# Reviewing nanobody substitutions against a PadR regulator

The target is a PadR family transcriptional regulator from Bacteroidota, possibly a single domain of it. Its binding site combines a helical patch with strands and their connecting loop.

Target sequence: MKNEFLKNWETQLKKGLLPYFVLRALEGQERYGYELIQHLKDDFNTEVTESTMYPLLTRLQKEELLVSKWIEQPTGIPRKYYYISDHGRANLAEMKKSIDENLTK

Starting nanobody: QVQLQESGGGLVQAGGSLRLSCAASGSIADVELITWYRQAPGKQREWVATMMDDGGTKYASSVEGRFTLSRDNAKNTVYLQMNSLKPEDTAVYYCNLLYQMKQYWGQGTQVTVSS

A model of the two together, with the target as the first chain:
Amino acid sequence: MKNEFLKNWETQLKKGLLPYFVLRALEGQERYGYELIQHLKDDFNTEVTESTMYPLLTRLQKEELLVSKWIEQPTGIPRKYYYISDHGRANLAEMKKSIDENLTK
Amino acid sequence: QVQLQESGGGLVQAGGSLRLSCAASGSIADVELITWYRQAPGKQREWVATMMDDGGTKYASSVEGRFTLSRDNAKNTVYLQMNSLKPEDTAVYYCNLLYQMKQYWGQGTQVTVSS
Repeated sequence: MKNEFLKNWETQLKKGLLPYFVLRALEGQERYGYELIQHLKDDFNTEVTESTMYPLLTRLQKEELLVSKWIEQPTGIPRKYYYISDHGRANLAEMKKSIDENLTK
Repeated sequence: QVQLQESGGGLVQAGGSLRLSCAASGSIADVELITWYRQAPGKQREWVATMMDDGGTKYASSVEGRFTLSRDNAKNTVYLQMNSLKPEDTAVYYCNLLYQMKQYWGQGTQVTVSS
């Protein structure tokens, strides 16, 4: 059982790691926003709302770490998919290195 | 929280025109998708038209060339111009906005096209 201090600490830790988790989720394949939310929950034990995810995706796109495209669907209504950019891949590599050097032994 | 209200429906003769409006309670400048659906009695709701945040538009084949989407960000309103109306266009028309990855629906407006 985690006490209140540990719960708060984990919450702050995960918030700081959200950009890393998003880039990791996009490293192998493109995803639309709902898939990203589910992927963070399923693979990184991190629950985020749309109100948290949307500003994060907007910021990462402004930083050119990811791009988005409207992809046609069989229903006729396009879906916005997010893709990690080459710049995003380079930054992800530096983030992995920073984590290895400073946070794990 | 965005609230939507459709208006502009009514009874019109085949070949006529109507303009539907979808008024939003807040800014639509950052809306990702603007979509119109319609539902005729006894049928499933069907897609009619979509405008993307890059300005692109797409239309169902049954309405292409006859219907036109537009928006007025200053009035927070989306329009569907419907020309050359046919009896098969009779339905309740619904406005849908995708904003911050959430969908918002209006209550619908009835369009009836008499033969």

Numbering is sequential along each chain, not an antibody scheme. The target's helical patch includes Gly33, Glu50, Met53 and Tyr54, while its strands present Trp70, Glu72, Gly76, Ile77, Pro78 and Lys80. All structures are predicted, and each effect comes from comparing computed interfaces rather than from measurement.

## T35L and D53F

Together, T35L in CDR1 and D53F in CDR2 are predicted to be strongly deleterious. Binder Thr35 only grazes target Ile77, but binder Asp53 packs against and hydrogen-bonds to target Trp70 and forms a salt bridge with Lys80. The variant cannot be placed reliably. Losing those polar bonds is a plausible cause, though neither substitution is isolated.

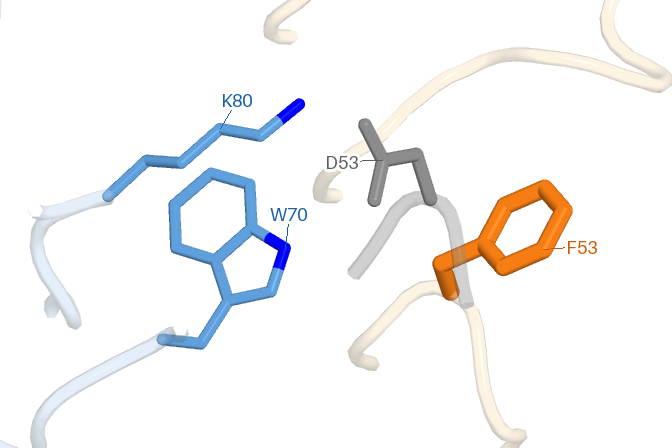
D53F beside target Trp70 and Lys80, with the old side chain gray, the new one orange and target residues blue. Throughout, dashed lines are the polar contacts of just the one model drawn; some don't hold up in repeat predictions, and the text doesn't count them.

## E32D and L33V

The CDR1 pair E32D and L33V is also predicted to be strongly deleterious. Both original residues rest against target Trp70, and the variant has no dependable pose. Each substitution keeps the chemistry but shortens the side chain, suggesting that reach matters.

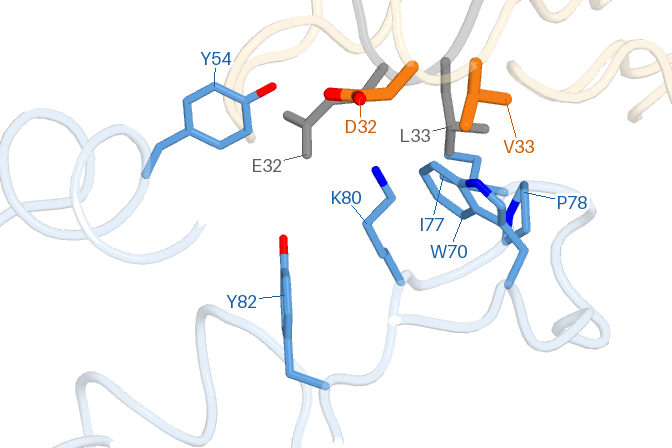
E32D and L33V near target Tyr54, Trp70, Pro78 and Lys80.

## K58N and M101R

A strongly deleterious effect is predicted for K58N in CDR2 with M101R in CDR3. Binder Lys58 forms a salt bridge with target Glu72, and binder Met101 lies against target Gly33, Glu50, Met53 and Tyr54. The new pose is uncertain. Either removing the salt bridge or putting a bulky, charged arginine into the helical patch could be responsible.

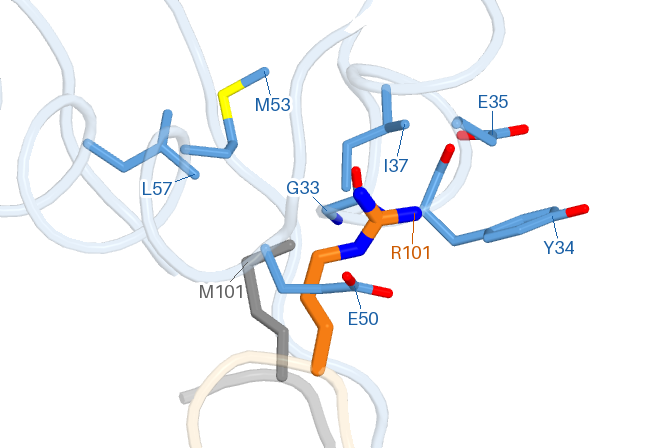
M101R, laid onto the earlier pose, among target Gly33, Glu50 and Met53.

## D54L

D54L in CDR2 is predicted to be strongly deleterious on its own. Binder Asp54 hardly meets target Trp70, so its contacts do not explain why the variant lacks a reliable pose. A hydrophobic side chain may suit this loop position poorly.

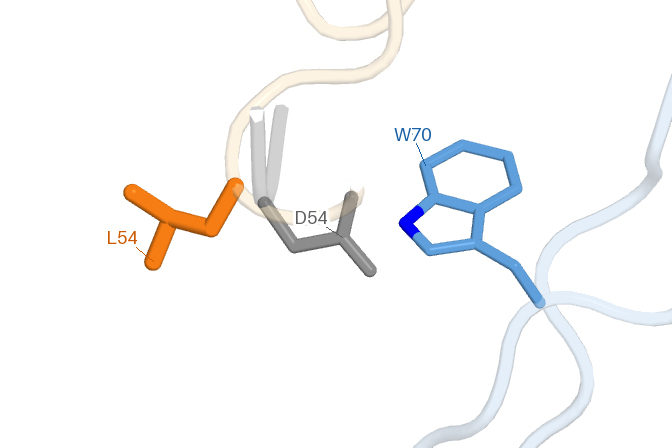
D54L beside target Trp70.

## D30E and K102F

Combining D30E in CDR1 with K102F in CDR3 is predicted to be deleterious. The original residues only brush target Tyr54 and Glu50, respectively, and the variant's placement is uncertain. Lysine's charge may complement target Glu50, but the cause is unresolved.

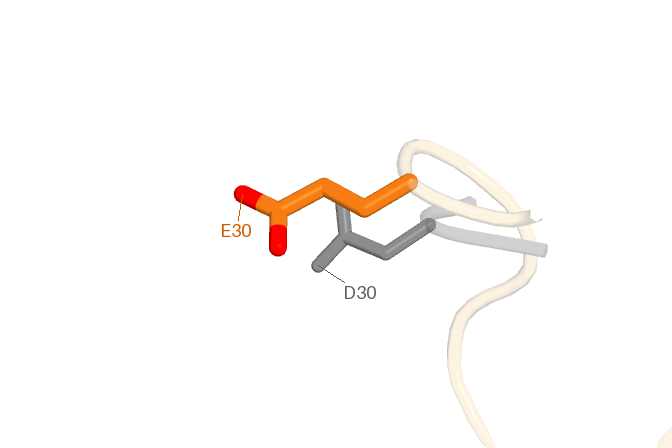
D30E, with no target residue close enough to be drawn.

## D54N

D54N in CDR2 is predicted to be beneficial, and this variant replaces the start as the best design so far. Asparagine, like aspartate, only skims target Trp70, so this contact does not account for the gain. Given the leucine result, the position appears to favor a small polar residue without needing a charge.

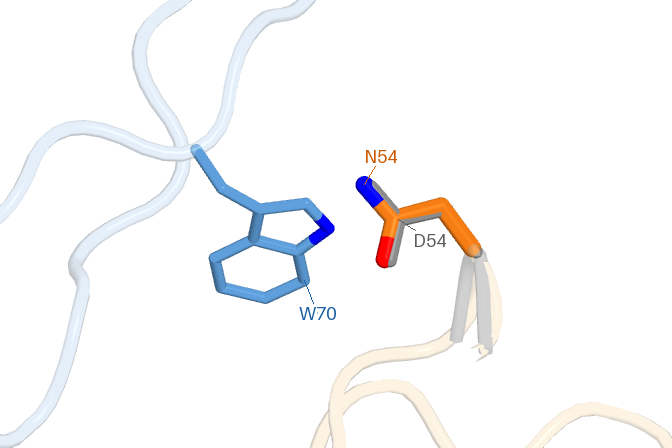
D54N beside target Trp70.

## E32D and D53G

Added to that design, E32D and D53G are predicted to be strongly deleterious. In the best design so far, binder Glu32 lies against target Tyr54 and Trp70, and it joins binder Asp53 in forming salt bridges with target Lys80. No trustworthy pose emerges, perhaps because one acidic side chain is shortened and the other removed, along with its hydrogen bond to target Trp70.

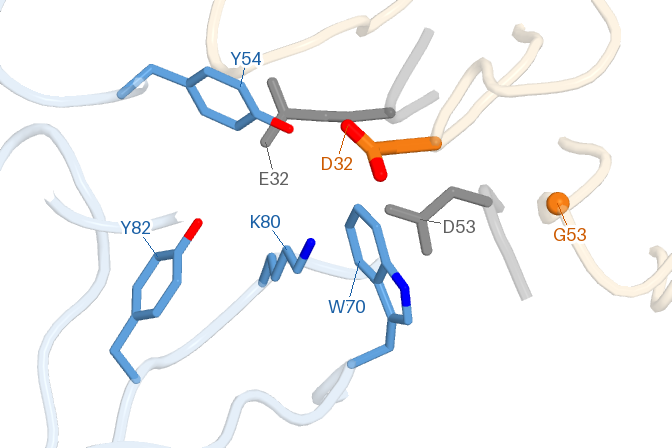
E32D and D53G near target Tyr54, Trp70 and Lys80.

## D30F and L33V

The prediction for D30F with L33V is strongly deleterious. Binder Asp30 is peripheral, whereas binder Leu33 sits against target Trp70, and the new contacts cannot be assigned. Both variants containing L33V fare badly, which casts suspicion on valine without isolating it.

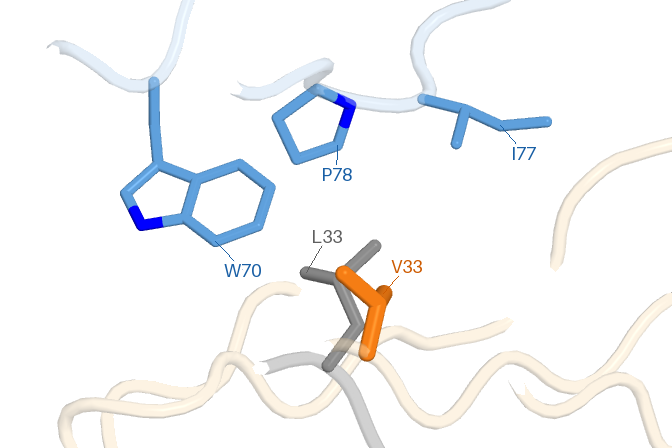
L33V near target Trp70, Ile77 and Pro78.

## Q100H and M101L

In CDR3, Q100H and M101L are predicted to be beneficial, and both are carried forward. Histidine keeps glutamine's packing against target Tyr54. Leucine retains target Glu50, Met53 and Tyr54, though not Gly33. Neither gains a partner, so the benefit may reflect a better fit from the histidine ring, the less flexible leucine, or both.

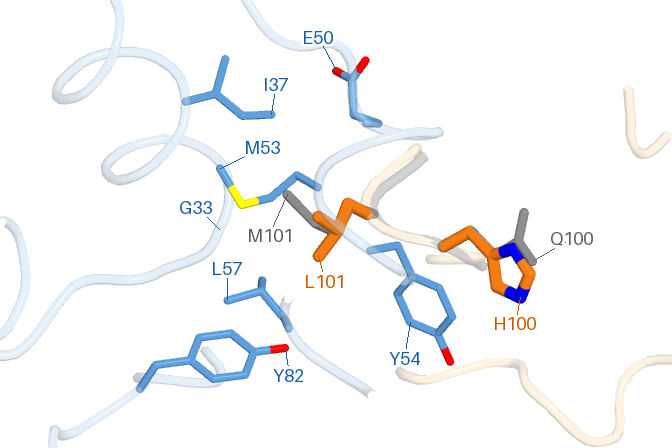
Q100H and M101L among target Gly33, Glu50, Met53 and Tyr54.

## L33H

L33H in CDR1 is predicted to be deleterious. Histidine still meets target Trp70, but binder Glu32 loses its packing there, and binder Tyr37 loses target Ile77. New contacts from binder Trp47 to target Pro78 and binder Leu101 to target Leu57 apparently do not compensate. A polar ring may fit this nonpolar surface less well than leucine.

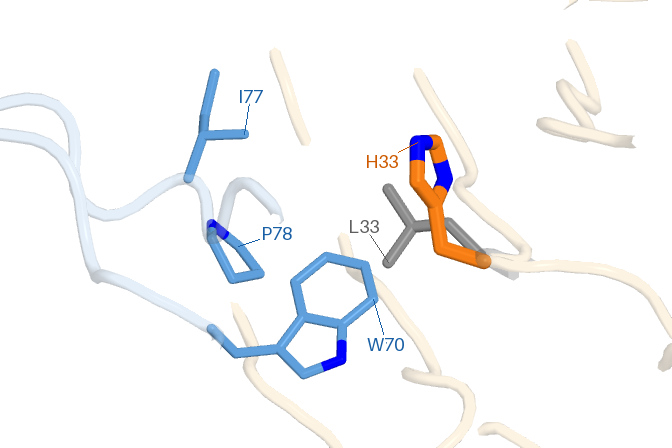
L33H near target Trp70, Ile77 and Pro78.

## E32V

The single substitution E32V is predicted to be strongly deleterious. Binder Glu32 packs against target Trp70 and pairs with Lys80, whereas the valine variant has no credible pose. Valine lacks both the length and the charge that these contacts probably require.

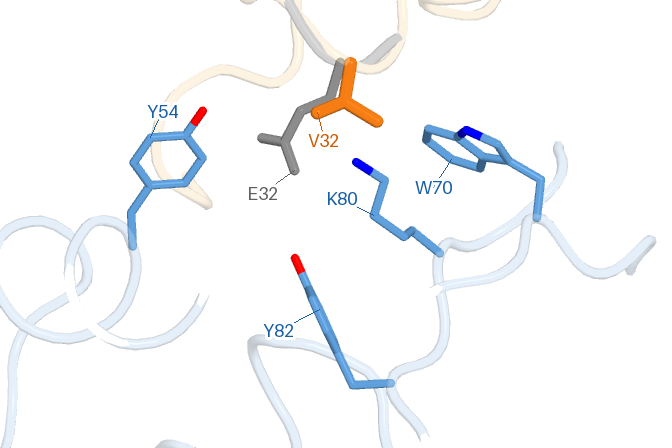
E32V, laid onto the earlier pose, near target Tyr54, Trp70 and Lys80.

## A29S and T50Y

A beneficial effect is predicted for A29S in CDR1 with T50Y in CDR2, and both enter the best design so far. Binder position 29 makes no consistent target contact before or after. Binder Tyr50 keeps threonine's contact with target Pro78 and adds Ile77.

Elsewhere, target Pro78 gains binder Leu33 and loses binder Lys58, while target Ile77 loses binder Tyr37. Broader nonpolar packing by the new tyrosine is a reasonable explanation, although serine may contribute.

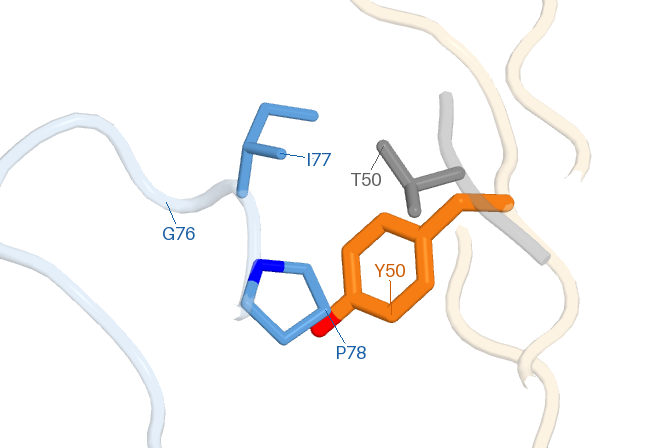
T50Y beside target Gly76, Ile77 and Pro78.

## D30W and L33W

D30W and L33W together are predicted to be strongly deleterious. Binder Leu33 now contacts both target Trp70 and Pro78, while binder Asp30 still only grazes target Tyr54. The variant cannot be positioned with confidence, possibly because the tryptophans crowd the interface or distort CDR1.

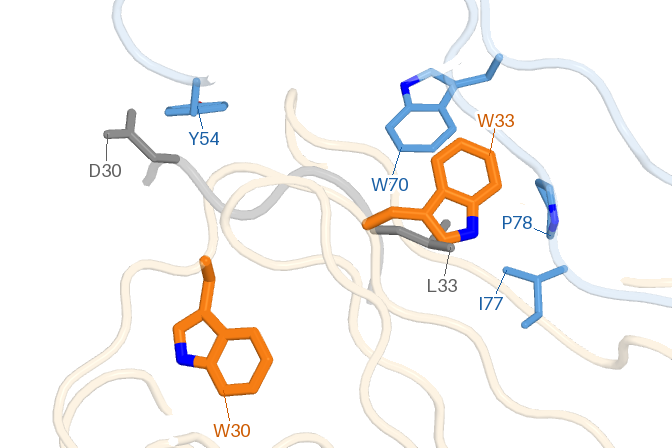
D30W and L33W near target Tyr54, Trp70, Ile77 and Pro78.

## Y50E

For Y50E in CDR2, the predicted effect is strongly deleterious. The ring that covers target Ile77 and Pro78 is gone, and no reliable pose remains. Those nonpolar residues probably offer little compensation for burying a carboxylate.

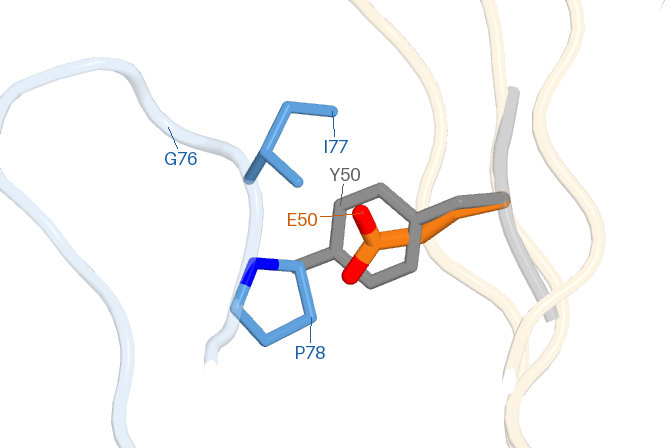
Y50E, laid onto the earlier pose, beside target Gly76, Ile77 and Pro78.

## D53G and L101I

Pairing D53G with L101I is predicted to be strongly deleterious. Glycine gives up aspartate's contacts with target Trp70 and Lys80. Binder Leu101 touches target Gly33, Glu50, Met53 and Tyr54 at this stage, and isoleucine trades Tyr54 for Ile37.

Target Tyr54 also loses binder Glu32 but gains a hydrogen bond from binder His100, and binder Leu98 reaches target Trp70. The lost aspartate is a likely cause, although it is never replaced alone.

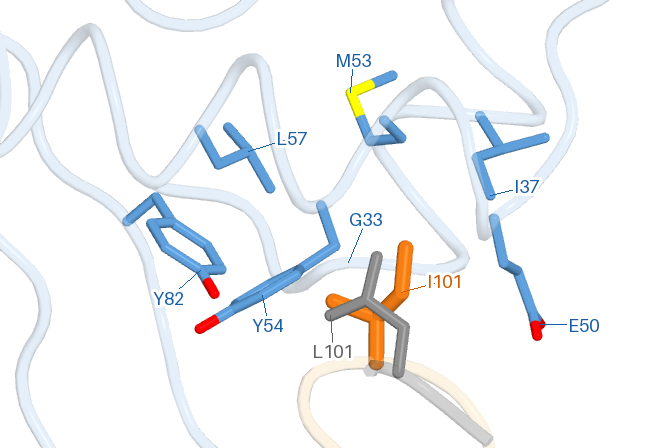
L101I among target Gly33, Ile37, Glu50, Met53 and Tyr54.

## L33F and H100M

L33F with H100M is predicted to be deleterious. Phenylalanine keeps target Trp70 and Pro78 and adds Ile77, while methionine keeps target Tyr54 and adds Pro55. These contacts do not explain the decline: touching more residues need not mean fitting better.

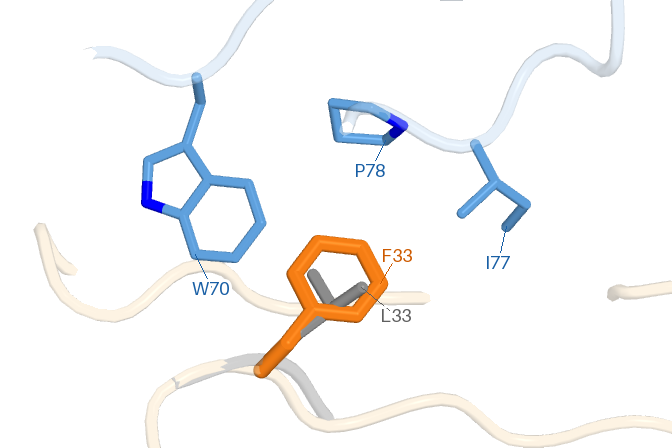
L33F near target Trp70, Ile77 and Pro78.

## The resulting design

The best design overall carries A29S, T50Y, D54N, Q100H and M101L. Together they are predicted to be strongly beneficial relative to the start, and the interface is modelled with confidence.

Final nanobody: QVQLQESGGGLVQAGGSLRLSCAASGSISDVELITWYRQAPGKQREWVAYMMDNGGTKYASSVEGRFTLSRDNAKNTVYLQMNSLKPEDTAVYYCNLLYHLKQYWGQGTQVTVSS

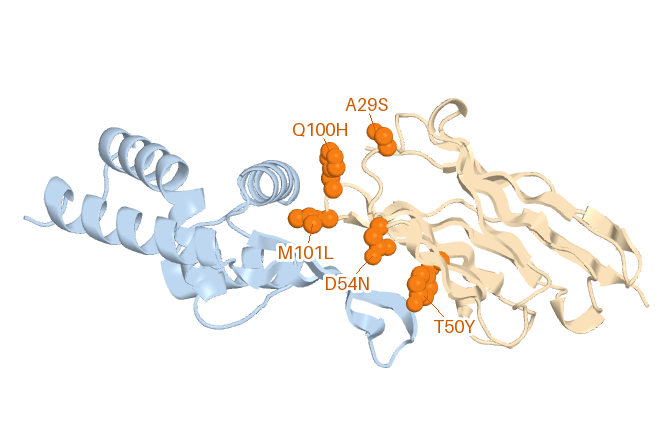
The final complex, with the target pale blue, the binder pale orange and side chains that differ from the start as orange spheres.

## What this target wants from a binder

The predictions favor nonpolar packing on the target's strands, flanked by salt bridges. Binder Leu33 and Met52 cover target Trp70 and Pro78, while the binder's aromatic Trp47 and Tyr50 span target Gly76 to Pro78. Binder Glu32 and Asp53 supply acidic partners for target Lys80, and binder Lys58 pairs with target Glu72.

At the helical patch, the favored combination is binder His100 against target Tyr54, with hydrophobic binder Leu101 alongside and binder Lys102 against target Glu50. At the interface's edge, binder position 54 does best with neutral, polar asparagine.

Single substitutions argue against binder valine at 32, histidine at 33, glutamate at 50 and leucine at 54. Paired substitutions suggest, less certainly, avoiding a shorter side chain at 32, a smaller or bulkier one at 33, the loss of aspartate at 53, and arginine or isoleucine at 101.